# Substitutions in a minibinder against a Clostridium SIS domain-containing protein

A leucine on an alanine-rich helix lies at the heart of the binding site examined here, on an SIS domain-containing protein from Clostridium. The binder is a helical protein of 67 residues.

Target sequence: MNSKEIIQGIKEKQGEIKSVIFVGCGASKADLYPAKYFLDGNAKALRVSHYTANEFNYATPEAVNDKSIVITASLGGTTPETVQANARAKELGAHVISLTRTVDSPLTKDADYVVYHRFAESYSAKLEKMGFALELAVEILQQFEGYDNYEDMQLAFSKIYDLADTAAKSAILDAKKFANEYKDSQ

Starting binder: EEEEEEEEELEEAEKALEEFEEIAAEADDEDDIEWAAAMFALHMAIRFSAETFDKIYEKAEKRVEEN

Modelled complex:
């Protein structure tokens, strides 16, 4: 299922969503930030929050209920605190979407939907996690509130991987040129 | 007025590219550079029009080709 189909499925089951909660540990929490940032800047009614899995588990927001979407991420799908956060969110009746590269991992047990990404050694696989989370956020906004720049965002999605790859290559080349100049000066 | 808004948007986007380059120059390894580039590309998609995105993309391509 793509992001559009996932959010359509949630909307069909629950006609109203009031909150979106992003949950992860370390790098996986950080990878969810662009999606959170997008909703913070564009949502007019949705409440948006971003927690570590431990914060979510120990001090679960009272507003988490069947009108909540909880989005979790764990690269291998085995991070214990994030697996626990899925179970907690599902117990509270929230709609759980999880991002991982690993089929049938512990993270998938309590997820209503799973978005699989390839977090390999390549840059584009890392961007897939961030980009897929952003795609979910864009669809949530579009389907529950409307998003005036939806078409522009779809065009940008067609190019974000190329821009990120190009920018990274340029910066890596600059770093290598600097290192070589330093060696020669010694 | 519309031309002024487009020029201001492009200036903001060019500043974002410069900020990425500063972060990348101070990065400890290639993984940090790649992460910063991902954040930059997503920032461009979130904040700017498709036209401004394309202008910055062309700028980044030229820099790679020159190196």
């Amino acid at each position: 299922m793509n992001s559009k189909e996932i959010i359509q499925g949630i909307k069909e089951k629950q006609g109203e969503i009031k909150s979106v909660i992003f949950v992860g540990c370390g790098a996986s929490k950080a990878d969810l930030y662009p999606a959170k940032y997008f909703l913070d800047g564009n949502a007019k009614a949705l409440r948006v929050s971003h927690y570590t899995a431990n914060e979510f588990n120990y001090a679960t927001p009272e507003a988490v209920n069947d009108k909540s979407i909880v989005i979790t991420a764990s690269l291998g799908g085995t991070t214990p605190e994030t697996v626990q956060a899925n179970a907690r969110a599902k117990e509270l009746g929230a709609h759980v979407i999880s991002l991982t590269r690993t089929v049938d991992s512990p993270l998938t047990k309590d997820a209503d939907y799973v978005v699989y990404h390839r977090f390999a050694e390549s840059y584009s696989a890392k961007l897939e996690k961030m980009g897929f989370a952003l795609e979910l956020a864009v669809e949530i906004l579009q389907q529950f509130e409307g998003y005036d720049n939806y078409e522009d965002m779809q065009l940008a999605f067609s190019k974000i991987y190329d821009l990120a790859d190009t920018a990274a290559k340029s910066a890596i080349l600059d770093a290598k040129k600097f290192a070589n100049e330093y060696k020669d000066s010694q | 007025e519309e031309e002024e808004e487009e020029e201001e948007e492009l200036e903001e986007a060019e500043k974002a590219l410069e900020e990425f380059e500063e972060i990348a120059a101070e990065a400890d390894d290639e993984d940090d550079i790649e992460w910063a580039a991902a954040m930059f590309a997503l920032h461009m998609a979130i904040r700017f029009s498709a036209e401004t995105f394309d202008k910055i993309y062309e700028k980044a391509e030229k820099r790679v080709e020159e190196n």

All structures and outcomes below come from computation and remain untested by experiment. Each step makes one substitution in the parent sequence, meaning the best design so far, and is judged against it.

## F20→D

F20→D is predicted to be severely damaging and is discarded. F20, on the binder's first helix, rests against target A167 and A171, whereas the aspartate variant cannot be placed reliably on the target. These alanines offer no partner for a charge, so losing their nonpolar cover is the likely cause.

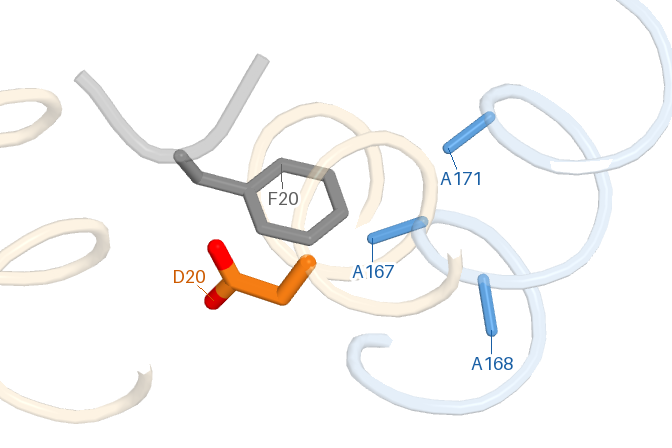
F20→D laid onto the parent's pose near target A167, A168 and A171, with the old side chain gray, the new one orange and target residues blue. Here and below, any dashes link polar atoms that lie close in one sampled model; the text goes by what most predictions agree on, which may be fewer bonds.

## Y57→L

Y57→L ranks better and becomes the parent sequence. On the binder's third helix, the tyrosine meets target D162 and the central leucine, L163. The new leucine keeps both and adds K159. Binder A60 also reaches target T166, although binder W35 loses touch with target K126. The smaller, branched side chain may let the helices sit more snugly.

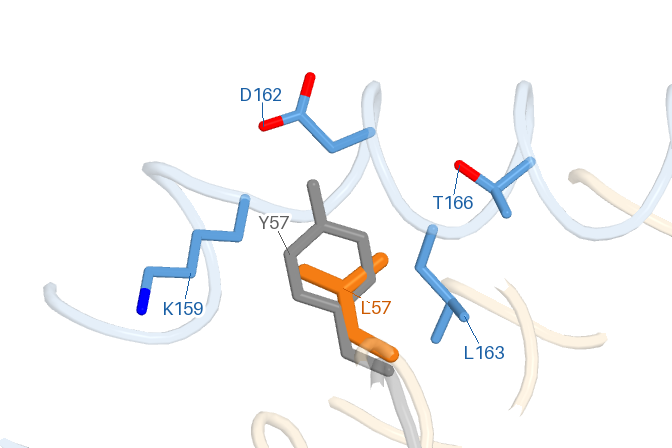
Y57→L with target K159, D162, L163 and T166.

## E30→Q

E30→Q is predicted to be tolerated, with no real gain, so the glutamate stays. Both side chains lie against target I172 from the second helix. That contact probably relies on the carbon stem they share.

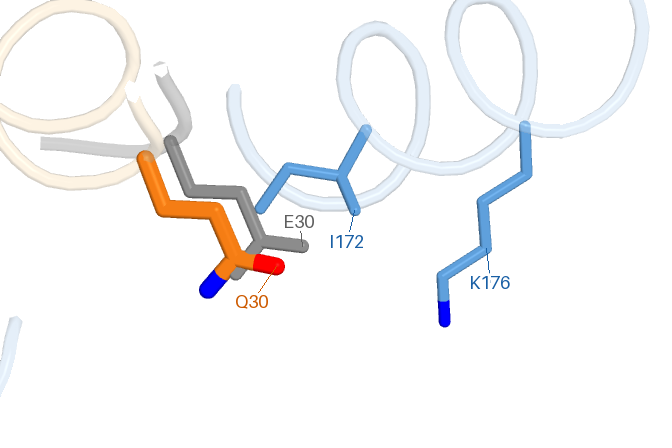
E30→Q with target I172 and K176.

## L57→M

L57→M is computed to be unfavorable and is dropped. Methionine holds target D162 and L163 but gives up K159. Nearby, binder D54 no longer packs against K159, and binder A60 and E61 leave T166. A flexible, unbranched chain seems to seat the third helix less well.

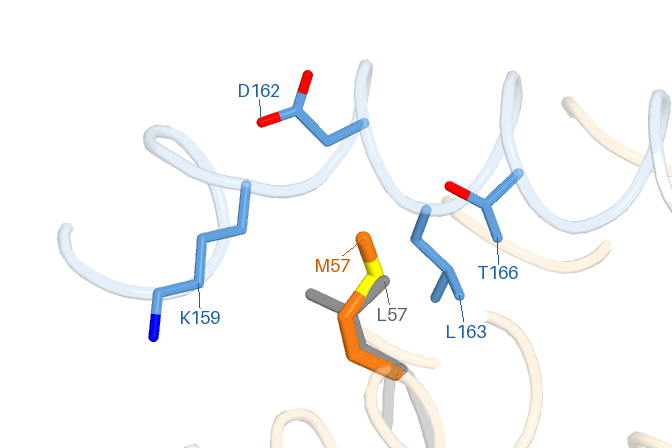
L57→M with target K159, D162, L163 and T166.

## L57→F

Phenylalanine at position 57 also ranks worse, and leucine remains. The ring keeps target D162 and L163 and trades K159 for T166, while the same contacts of binder D54, A60 and E61 disappear. Together with tyrosine and methionine, this suggests that shape matters here as well as hydrophobicity.

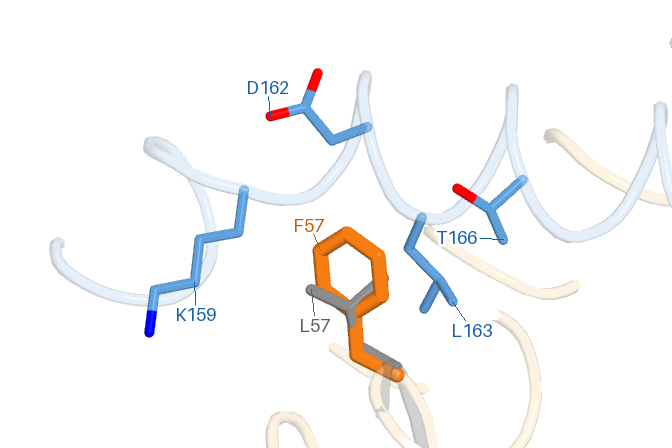
L57→F with target K159, D162, L163 and T166.

## A37→L

A37→L is expected to hurt badly and is not kept. Binder A37, on the second helix, fits against target A164, A167 and A168; with leucine, no dependable complex emerges. Alanines facing alanines allow helices to approach closely, probably leaving no room for a larger group.

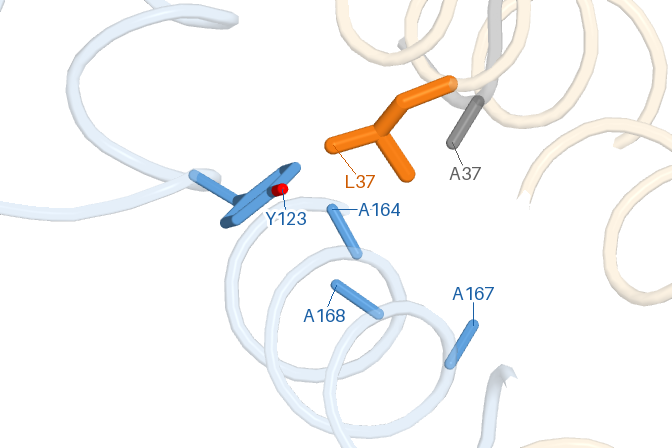
A37→L with target Y123, A164, A167 and A168.

## A60→K

A60→K ranks far worse, leaving the parent unchanged. The alanine touches target T166 from the third helix, and the lysine variant has no well-defined binding mode. Either the length or the charge of lysine could upset so close an approach.

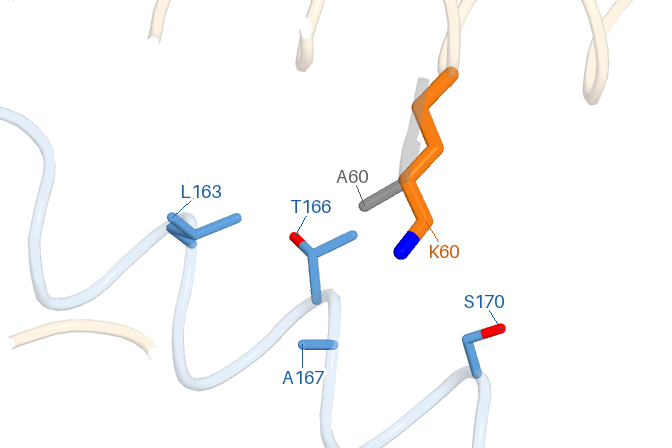
A60→K laid onto the parent's pose near target L163, T166, A167 and S170.

## F53→D

Replacing F53 with aspartate is computed to be highly unfavorable, so phenylalanine is retained. Its ring, on the third helix, covers target A156, K159, I160 and L163. The variant's position on the target is uncertain. Aspartate presumably cannot fill this largely nonpolar patch, even with a lysine nearby.

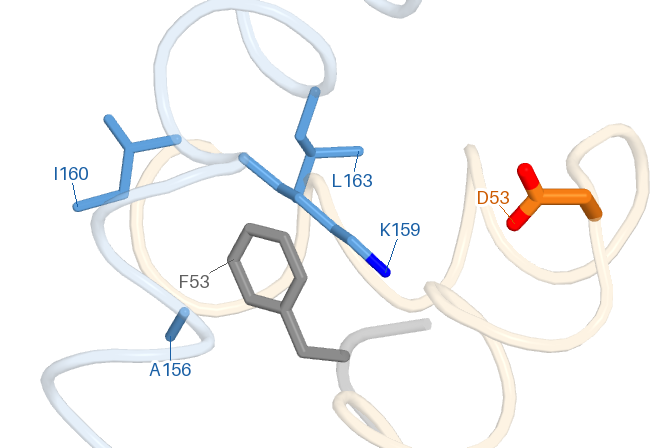
F53→D laid onto the parent's pose near target A156, K159, I160 and L163.

## V64→F

V64→F is predicted to make little difference and is not adopted. Near the end of the third helix, valine contacts target T166, K169 and S170. Phenylalanine exchanges T166 for L173, while binder A60 and E61 lose T166 and binder N67 loses L173. The gain and losses may roughly cancel.

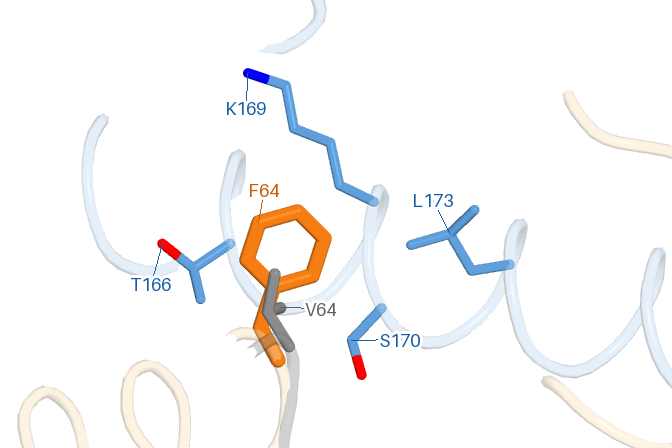
V64→F with target T166, K169, S170 and L173.

## A50→K

The A50→K variant is predicted to bind far more weakly and is set aside. A50, early in the third helix, sits against target L155. Lysine yields no convincing complex, although target D152 is a possible charge partner. Crowding, or repulsion from target K159, may be responsible.

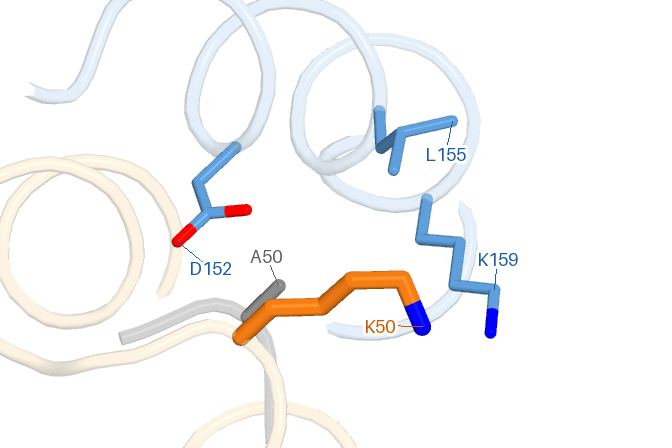
A50→K with target D152, L155 and K159.

## L57→E

L57→E is predicted to be very damaging, and the parent stands. Leucine's packing against target K159, D162 and L163 gives way to an unresolved binding arrangement. Glutamate would bring negative charge close to D162 and onto nonpolar L163, which plausibly explains why it fares worse than the uncharged alternatives.

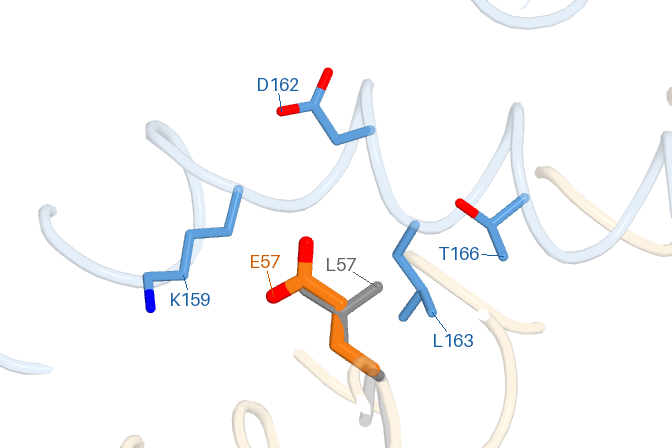
L57→E with target K159, D162, L163 and T166.

## I56→K

I56→K ranks much worse and is rejected. Binder I56 only grazes target L163, yet the lysine variant cannot be positioned with any certainty. So slight a contact does not explain the result; the isoleucine may support the binder's own core.

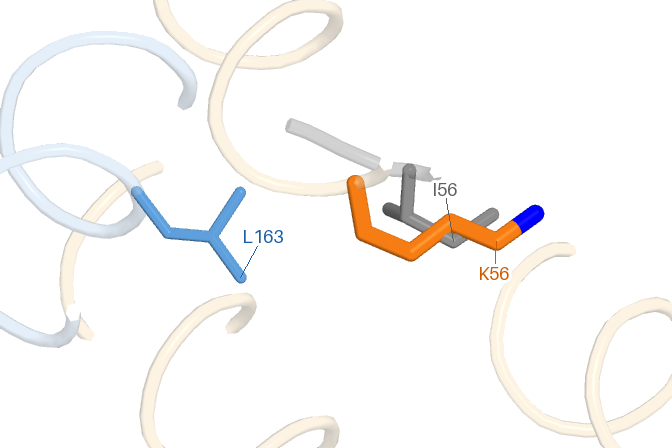
I56→K laid onto the parent's pose near target L163.

## W35→D

W35→D is predicted to be strongly advantageous and joins Y57→L in the parent sequence. The tryptophan, on the second helix, leans on target M130. Aspartate instead forms a salt bridge with target K126, while binder F53 loses target I160. A charge pair apparently suits this spot better than a bulky ring.

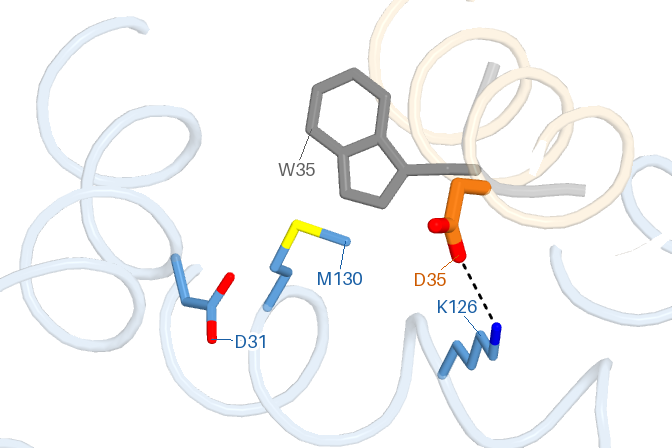
W35→D with target D31, K126 and M130.

## V64→Y

V64→Y is expected to hurt, so valine stays. Tyrosine keeps valine's contacts with target K169 and S170 and adds L173. Binder F53 regains target I160, but binder A60 loses T166. Phenylalanine showed that same loss without a penalty, though in an earlier parent, so the contacts give no clear reason for the decline.

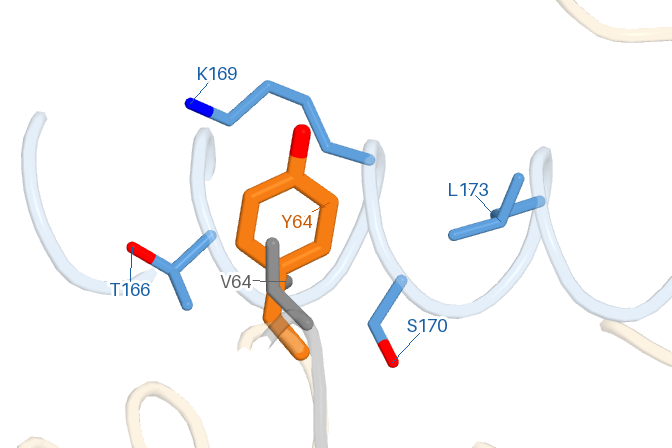
V64→Y with target T166, K169, S170 and L173.

## E34→R

E34→R is computed to be favorable and is carried forward. The glutamate, on the second helix, packs against target Y123, whereas arginine merely brushes target A168 and I172. These contacts do not account for the improvement. One possibility is that arginine eases charge repulsion within a very acidic binder.

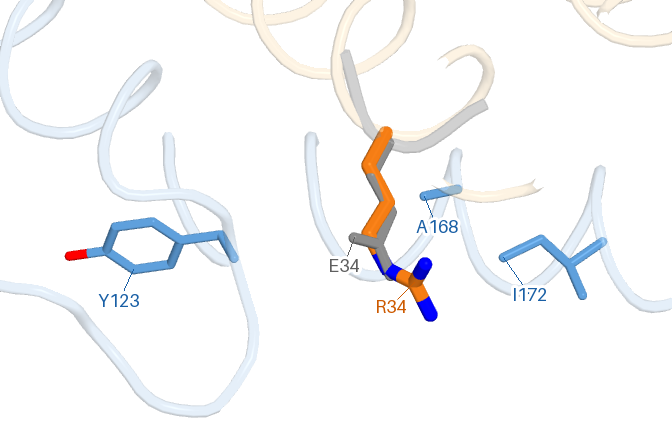
E34→R with target Y123, A168 and I172.

## I33→M

With I33→M, the design ranks far worse, and isoleucine is kept. From the second helix, I33 touches target A168, A171 and I172; methionine misses A168. Binder R34 and M39 gain target Y123 and M130, respectively, but the salt bridge from binder E30 to target K176 is lost, as is the packing of binder H43 on target Y37. The branched isoleucine probably helps hold this helix in place.

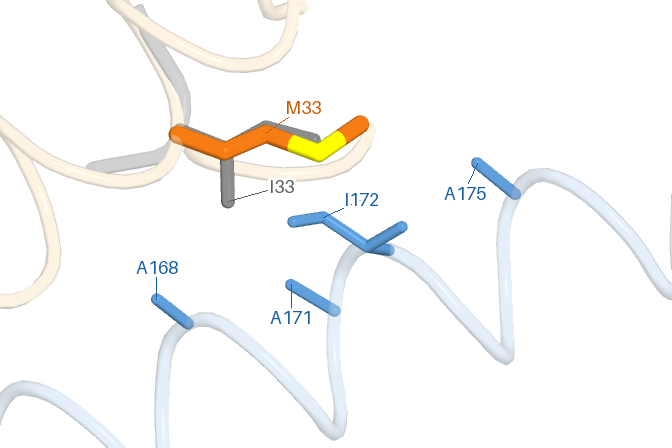
I33→M with target A168, A171, I172 and A175.

## The resulting design

The best design combines Y57→L, W35→D and E34→R. It ranks far better than the starting binder, and its interface is predicted with confidence.

Final binder: EEEEEEEEELEEAEKALEEFEEIAAEADDEDDIRDAAAMFALHMAIRFSAETFDKILEKAEKRVEEN

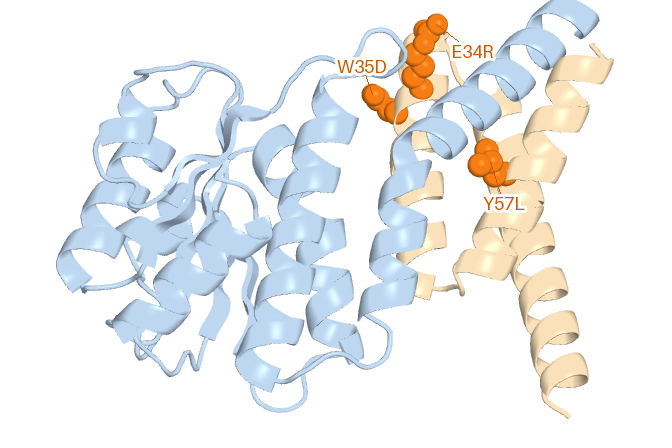
The final complex, with the target pale blue, the binder pale orange and side chains that differ from the start as orange spheres.

## What the target wants from a binder

The predictions favor nonpolar cover along the target helix from A156 to I172, supplied by binder F20, I33, F53 and L57. Leucine is the best residue tried at 57, and isoleucine outperforms methionine at 33. Alanine is preferred at binder positions 37, 50 and 60, where the helices seem to approach closely. Binder F40, A41, L42, M44 and I46 also carry the modelled interface, but are untested.

Charge is favored at selected positions: aspartate at binder 35, paired with target K126, and arginine at 34, for less certain reasons. Binder E30 and D54 form modelled salt bridges with target K176 and K159, although glutamine at 30 is tolerated in an earlier parent.

The predictions argue against acidic residues at binder 20, 53 and 57, lysine at 50, 56 and 60, and added bulk at 37. Aromatic rings at 64 bring no predicted advantage over valine.